Engineer: The target is a DUF3572 domain-containing protein from Minwuia sp., possibly just one domain of it: MRDERPTIMALNAVQHIAADEHLLSAFVQQAGVTPAEVRDRIMEPEFQAGVMDFIMGDEQLALDFCAAFGHPPESLKAVRRALPGAGTEYY

The starting design is an 80-residue minibinder: GEASPEEVRAFRRGFITGLKNQKRAAIERGGEFDPEVLEEVVSEKIRRLREAKTFEELIEVAKDYIDTLAELREAHRRAQ

Modelled complex:
């Protein structure tokens, strides 16, 4: 039931990035992907994690995203923890 | 996994809200899209989102939107 909420937020984040050419350019450069890969890999959990890392890596970007989609800013960390590679390799 | 009806509704609502905000922001920034063409594309995507019944259908609209934005940027750049 709530299993798809991290996926939904990541898809909202892709939508946010794709709508601004500067954000899209920065993301594909950071992630080492092509613009076509964004479309094709949108449902891959590891790709989604990379999207959330990009959003969360800039405080203003994270706030802008949350405001645009009506997400509580405090929810970003919970979503990231639900996606692969959350930086807790010792658990 | 199959998304619950609640998850489908949440995705649709968020996507529509995002489209409206992004259209406004992109037109305000200017230079990236023809405003009238962007208005038509966003209206069409919203209609598809309201008609979609499954999570998979919503995802296809998202993929098409990404492709369409790339096409609109290229067309606008060439028209300059």
């Amino acid at each position: 039931m709530r299993d798809e909420r991290p996926t939904i937020m990541a898809l909202n984040a892709v939508q946010h990035i794709a709508a601004d050419e500067h954000l899209l350019s920065a993301f594909v450069q950071q992630a080492g992907v092509t613009p076509a890969e964004v479309r094709d890999r949108i449902m891959e959990p590891e790709f989604q994690a990379g999207v959330m890392d990009f959003i969360m890596g800039d405080e203003q970007l994270a706030l802008d995203f949350c405001a645009a989609f009506g997400h509580p800013p405090e929810s970003l960390k919970a979503v990231r923890r639900a996606l692969p590679g959350a930086g807790t390799e010792y658990y | 996994g199959e998304a619950s009806p609640e998850e489908v509704r949440a995705f649709r609502r968020g996507f529509i809200t995002g489209l409206k905000n992004q259209k406004r922001a992109a037109i305000e920034r200017g230079g990236e899209f023809d405003p009238e063409v962007l208005e038509e594309v966003v209206s069409e995507k919203i209609r598809r989102l309201r008609e979609a019944k499954t999570f998979e259908e919503l995802i296809e609209v998202a993929k098409d939107y990404i492709d369409t934005l790339a096409e609109l940027r290229e067309a606008h750049r060439r028209a300059q």

How does it sit?

Analyst: Every structure and outcome here is computed, with nothing measured. The binder's first helix lies against target I8, L11, Q15 and A19, and its R29 forms a salt bridge with target D20. Its third helix meets target A18, I42 and M43, with D67 pairing with target R39.

Engineer: Binder I59, in the third helix, rests on target M43. Would I59V strengthen binding?

Analyst: No, predicted binding stays about the same. Valine still reaches M43, so the extra carbon seems dispensable.

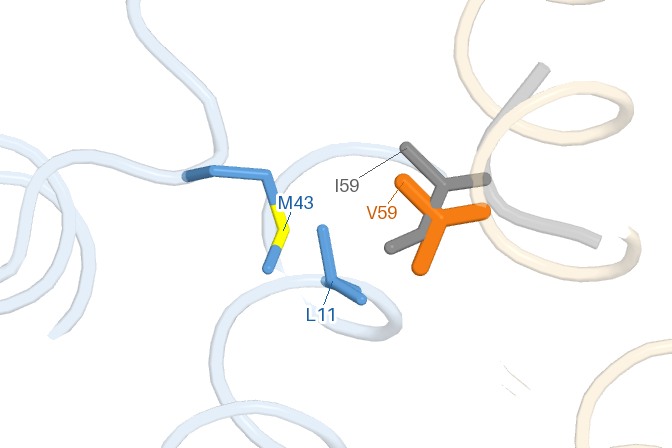
I59V near target L11 and M43, with the old side chain gray, the new one orange and target residues blue. Here and below, any dashes link polar atoms that lie close in one sampled model; the discussion ignores those that don't recur across predictions.

Engineer: The binder's loop residue E32 lies near acidic target D20 and E21, packing against E21 and hydrogen-bonding to its backbone. Is E32D worse or better?

Analyst: Worse, in the prediction. Aspartate keeps the hydrogen bond but loses the packing, perhaps leaving less to offset repulsion from E21.

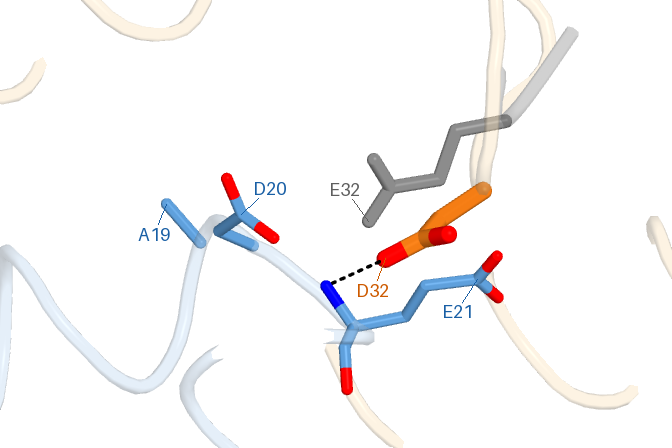
E32D beside target A19, D20 and E21.

Engineer: L19, in the binder's first helix, only grazes target Q15. Does L19F favour complex formation?

Analyst: It is predicted to disfavour it. The ring settles on Q15, but binder F15 loses its packing and hydrogen bond there, suggesting crowding.

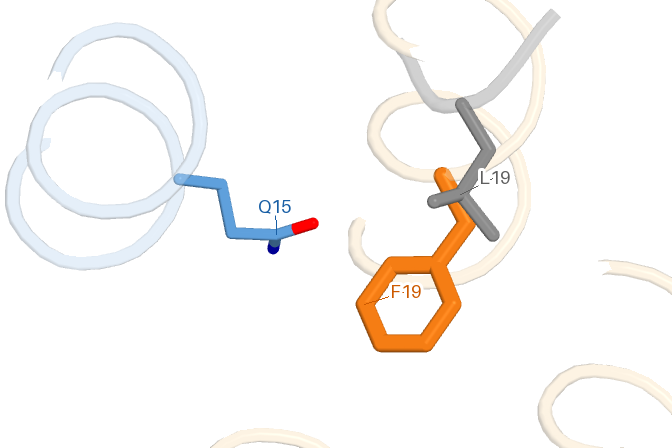
L19F beside target Q15.

Engineer: Binder Q22 hydrogen-bonds to target Q15 and lies against A19. Would Q22N strengthen binding?

Analyst: Yes, it is predicted to, and this variant becomes the template. The shorter amide keeps A19 and bonds to target H16 instead, while binder L19 closes onto Q15. That arrangement may suit the surrounding side chains.

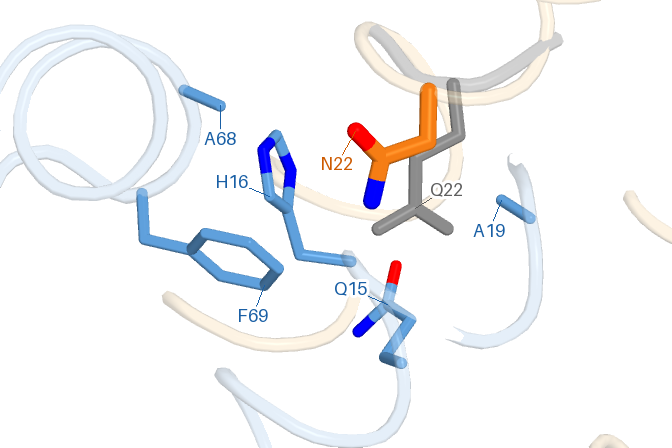
Q22N among target Q15, H16 and A19.

Engineer: Binder K63 lies along target R39 and I42, despite sharing arginine's charge. Is K63P worse or better?

Analyst: Far worse, as modelled. Proline hardly reaches either residue and, lacking a backbone NH, probably disturbs the third helix.

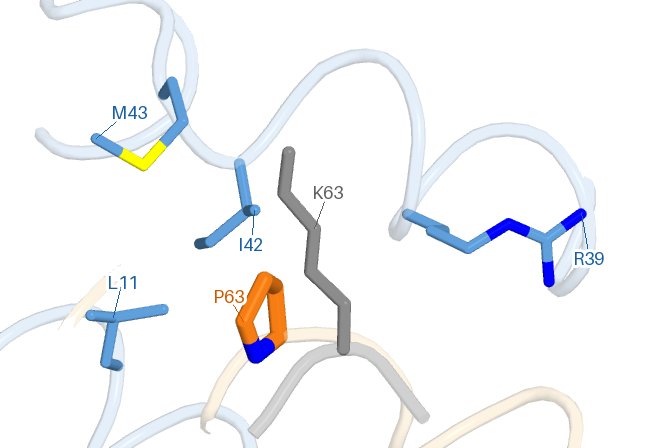
K63P near target R39 and I42.

Engineer: Binder F11 covers target I8 and L11. Is the complex favoured by F11I?

Analyst: It is computed to be disfavoured. Isoleucine touches only I8, so the broad ring seems better at spanning this hydrophobic patch.

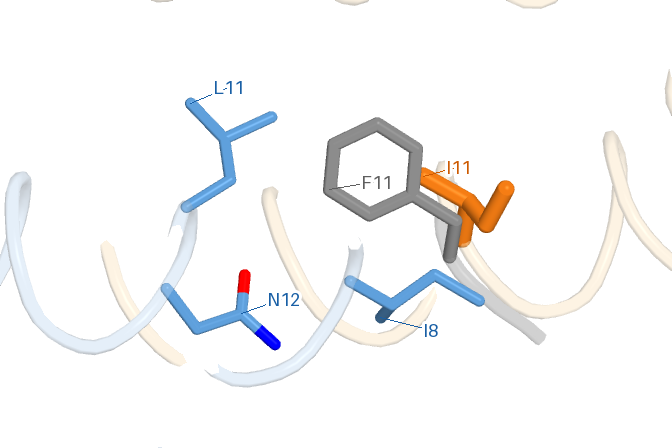
F11I beside target I8, L11 and N12.

Engineer: Binder R73 hydrogen-bonds to the backbone of target A18 and leans on E21. Would R73K tighten binding?

Analyst: No, predicted binding weakens greatly. Lysine keeps the charge and hydrogen bond but loses the E21 packing. Arginine's reach and flat tip may matter, though the contacts hardly explain so large a drop.

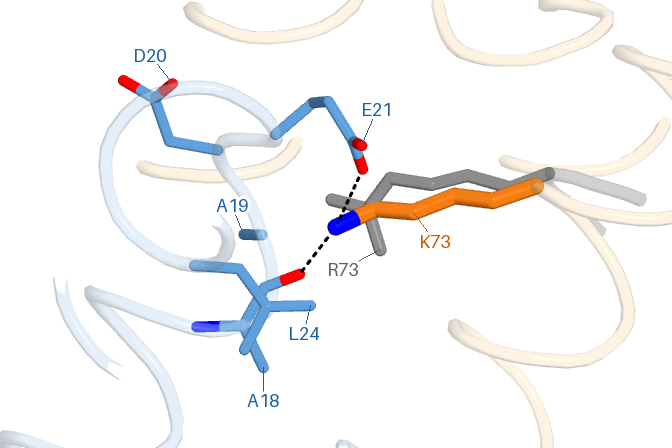
R73K near target A18 and E21.

Engineer: E60, in the binder's third helix, just brushes target R39. Is E60Q worse or better?

Analyst: Better by prediction, so it joins the template. Glutamine also just brushes R39, and binder L19 and Y65 lose their packing on target Q15. The contacts don't explain the gain.

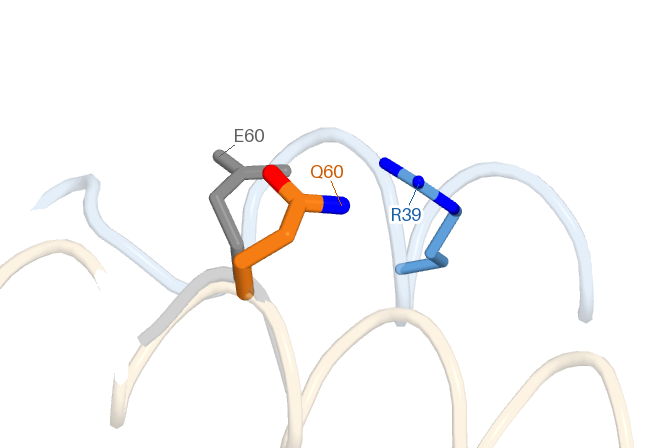
E60Q near target R39.

Engineer: G14, in the binder's first helix, has only a faint contact with target F69. Does G14A favour the complex?

Analyst: The prediction disfavours it. Alanine skims target N12, F69 and H71, while binder N22 loses its packing on F69. Even a methyl group may hinder close approach here.

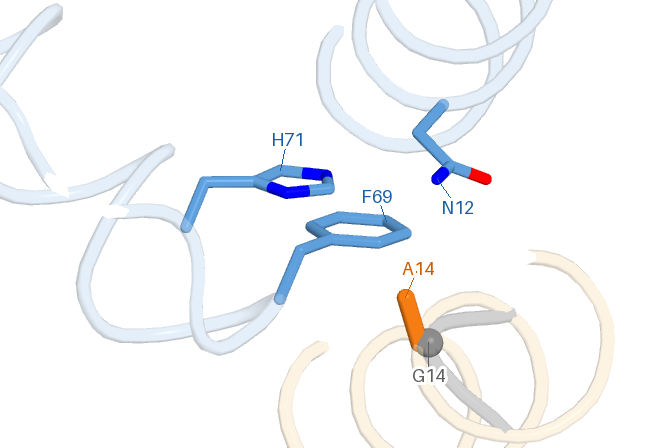
G14A near target N12, F69 and H71.

Engineer: Binder A62 makes a backbone hydrogen bond to target Q15. Would A62L strengthen binding?

Analyst: Yes, modelled binding is stronger, and the template takes this substitution. Leucine packs against target L11, Q15 and I42, probably filling hydrophobic space that alanine leaves empty. Binder L19 also regains Q15, adding a backbone hydrogen bond.

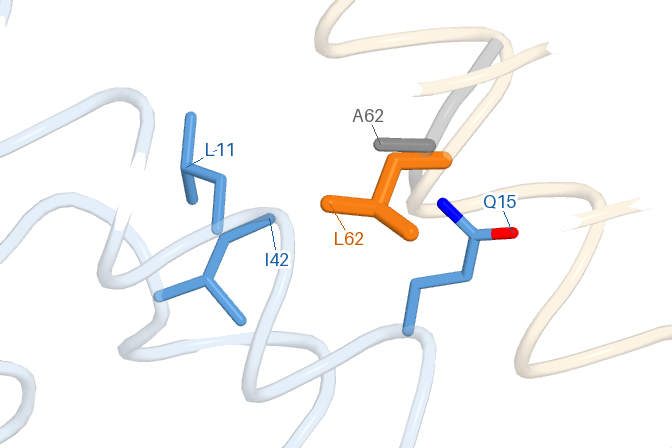
A62L among target L11, Q15 and I42.

Engineer: Binder E7 sits near target D3, touches E4 and I8, and hydrogen-bonds to the E4 backbone. Is E7D worse or better?

Analyst: Neither; predicted binding is about unchanged. Aspartate keeps the packing without the hydrogen bond, suggesting that bond contributes little.

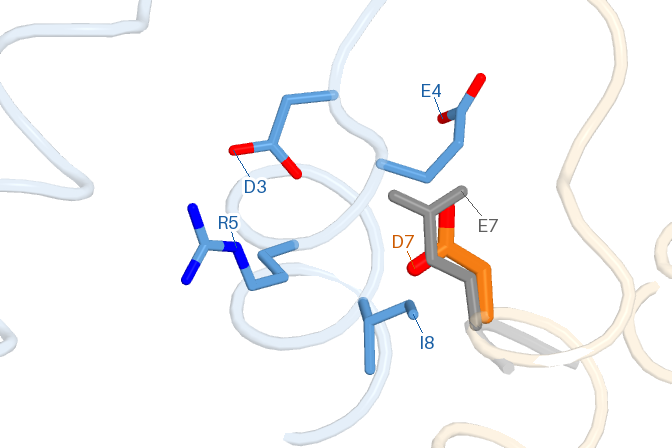
E7D near target D3, E4 and I8.

Engineer: In the template, binder E32 presses against target D20 and E21 and bonds to the E21 backbone. Does E32S favour the complex?

Analyst: Formation is predicted to be largely unaffected. Serine hydrogen-bonds to E21 and sheds both packing and repulsion, which may cancel out. That would fit aspartate faring worse, since it loses packing but keeps the charge.

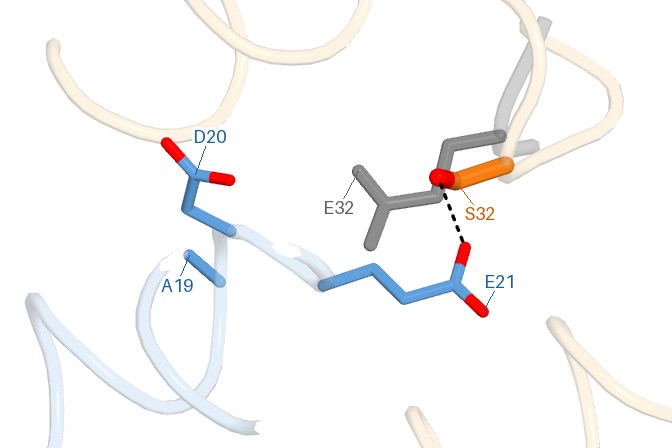
E32S beside target D20 and E21.

Engineer: Binder L69 covers target A18 and A19. Would L69Y strengthen binding?

Analyst: No, it is expected to stay much the same. Tyrosine retains only A19, while binder Y65 gains a hydrogen bond to the target Q15 backbone, possibly compensating.

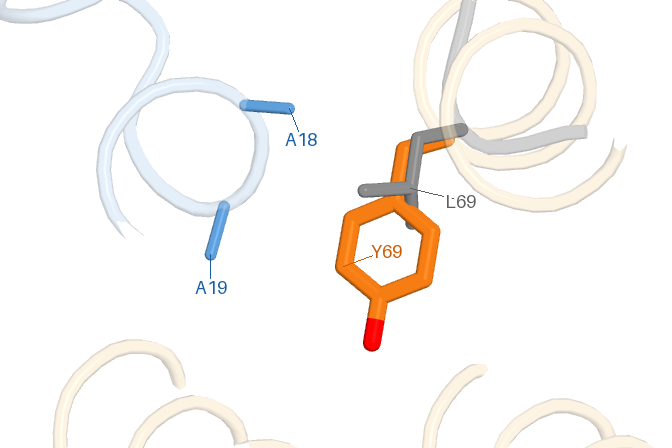
L69Y against target A18 and A19.

Engineer: Binder L19 now packs against target Q15 and bonds to it through the backbone. Is L19N worse or better?

Analyst: Far worse, by prediction. Asparagine hydrogen-bonds to Q15 but loses the packing, and binder N22 and R29 lose contacts with target A19. Together with the phenylalanine variant, this suggests the site suits a medium-sized nonpolar side chain.

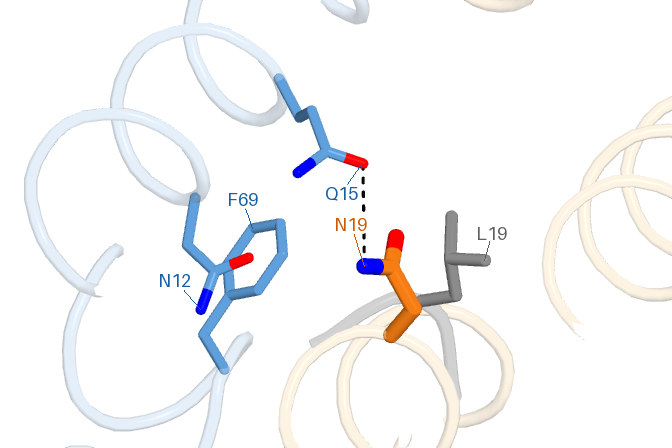
L19N near target N12, Q15 and F69, with the old binder overlaid on the new pose.

Engineer: Binder I59 still rests on target M43. Does I59L favour the complex?

Analyst: Computed formation is about unaffected. Leucine adds target L11 and I42, but binder F55 trades I8 for L11 and M43, and binder L19 loses its Q15 packing. The position appears tolerant of similar aliphatic residues.

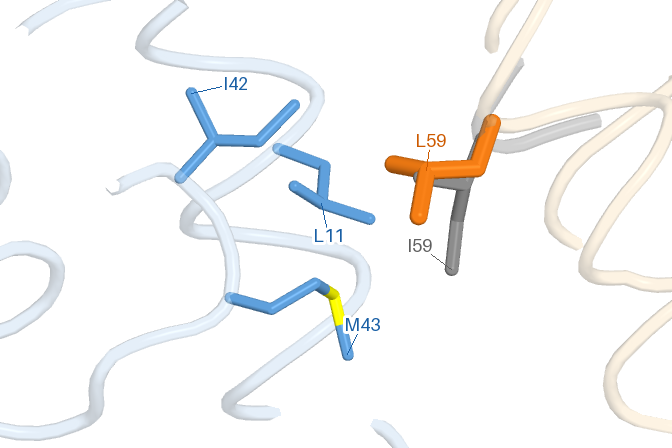
I59L among target L11, I42 and M43.

Engineer: E2, in the binder's N-terminal loop, scarcely meets target E4. Would E2K strengthen binding?

Analyst: No, predicted binding stays about level. Lysine finds no lasting partner, so this end is probably too peripheral for its charge to matter.

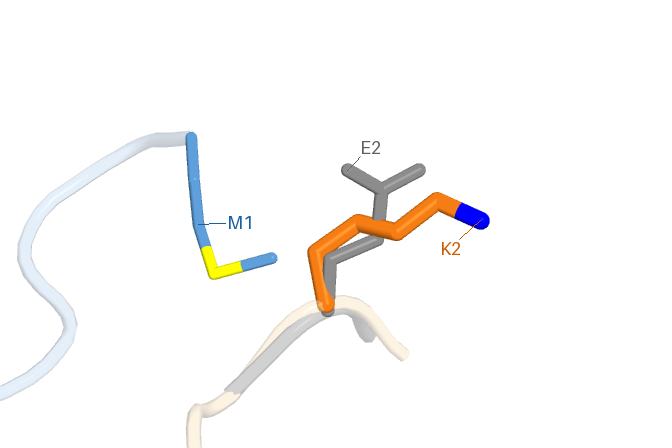
E2K with target M1.

Engineer: T17, in the binder's first helix, lightly touches target A68 and F69. Is T17L worse or better?

Analyst: Neither, as modelled. Leucine packs against F69, but binder E7 loses target I8, and the added contact apparently brings no net benefit.

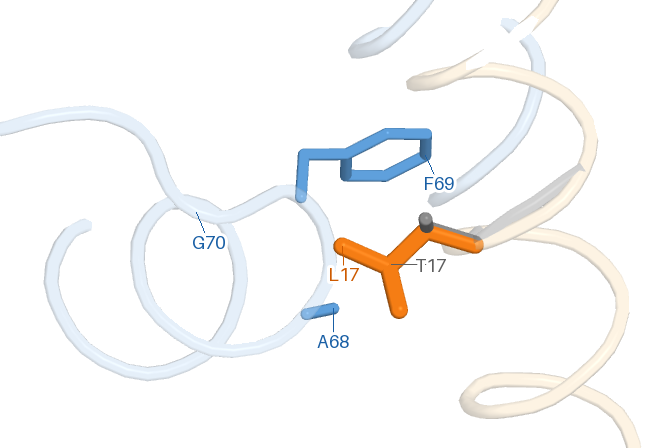
T17L near target A68, F69 and G70.

Engineer: Binder N22 hydrogen-bonds to target H16 and touches A19. Does N22Q favour the complex?

Analyst: Formation is predicted to be about unaffected. Glutamine restores its bonds to target Q15, while binder L19 loses its hold there. Asparagine's earlier advantage may therefore depend on context, since the template has since gained Q60 and L62.

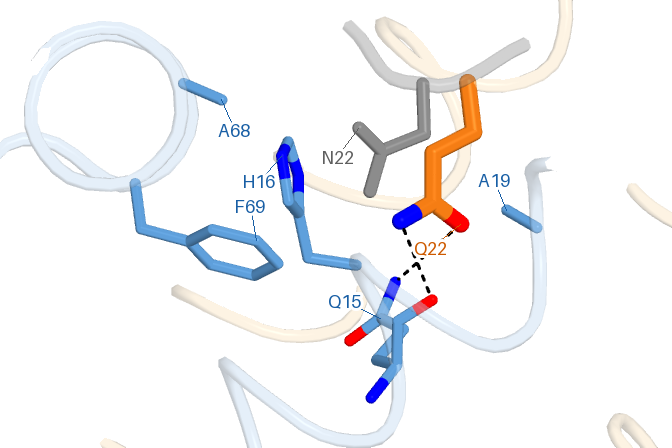
N22Q among target Q15, H16 and A19.

Engineer: Which design comes out best overall?

Analyst: The template carrying Q22N/E60Q/A62L, predicted to bind far better than the start, with a confidently modelled interface: GEASPEEVRAFRRGFITGLKNNKRAAIERGGEFDPEVLEEVVSEKIRRLREAKTFEELIQVLKDYIDTLAELREAHRRAQ

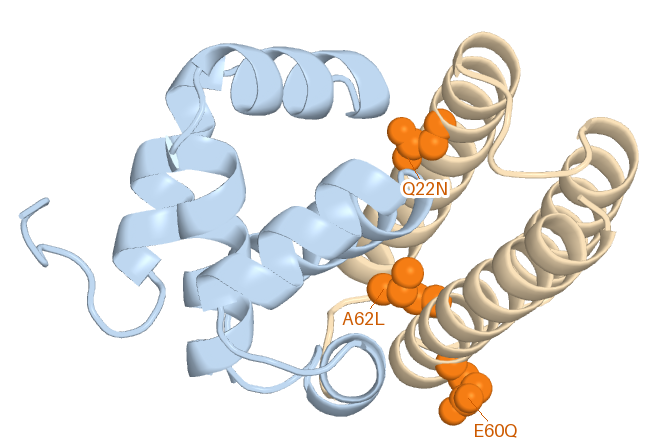
The final complex, with the target pale blue, the binder pale orange and the substituted side chains as orange spheres.

Engineer: What does this target want from a binder?

Analyst: The predictions favour hydrophobic cover over target I8, L11 and I42, from an aromatic ring at binder position 11 and leucine at 62. Around target Q15 and A19, they favour leucine at 19 and accommodate either amide at 22. They also prefer arginine at 73, against target A18 and E21, glycine at 14 and, for unclear reasons, glutamine at 60. The salt bridges from binder R29 and D67 persist in the final model, though no variant tests them.

Binder positions 2, 7, 17, 59 and 69 tolerate the substitutions tried, and 32 accepts serine. The predictions argue against proline at 63, lysine at 73, aspartate at 32, isoleucine at 11, alanine at 14, and either phenylalanine or asparagine at 19.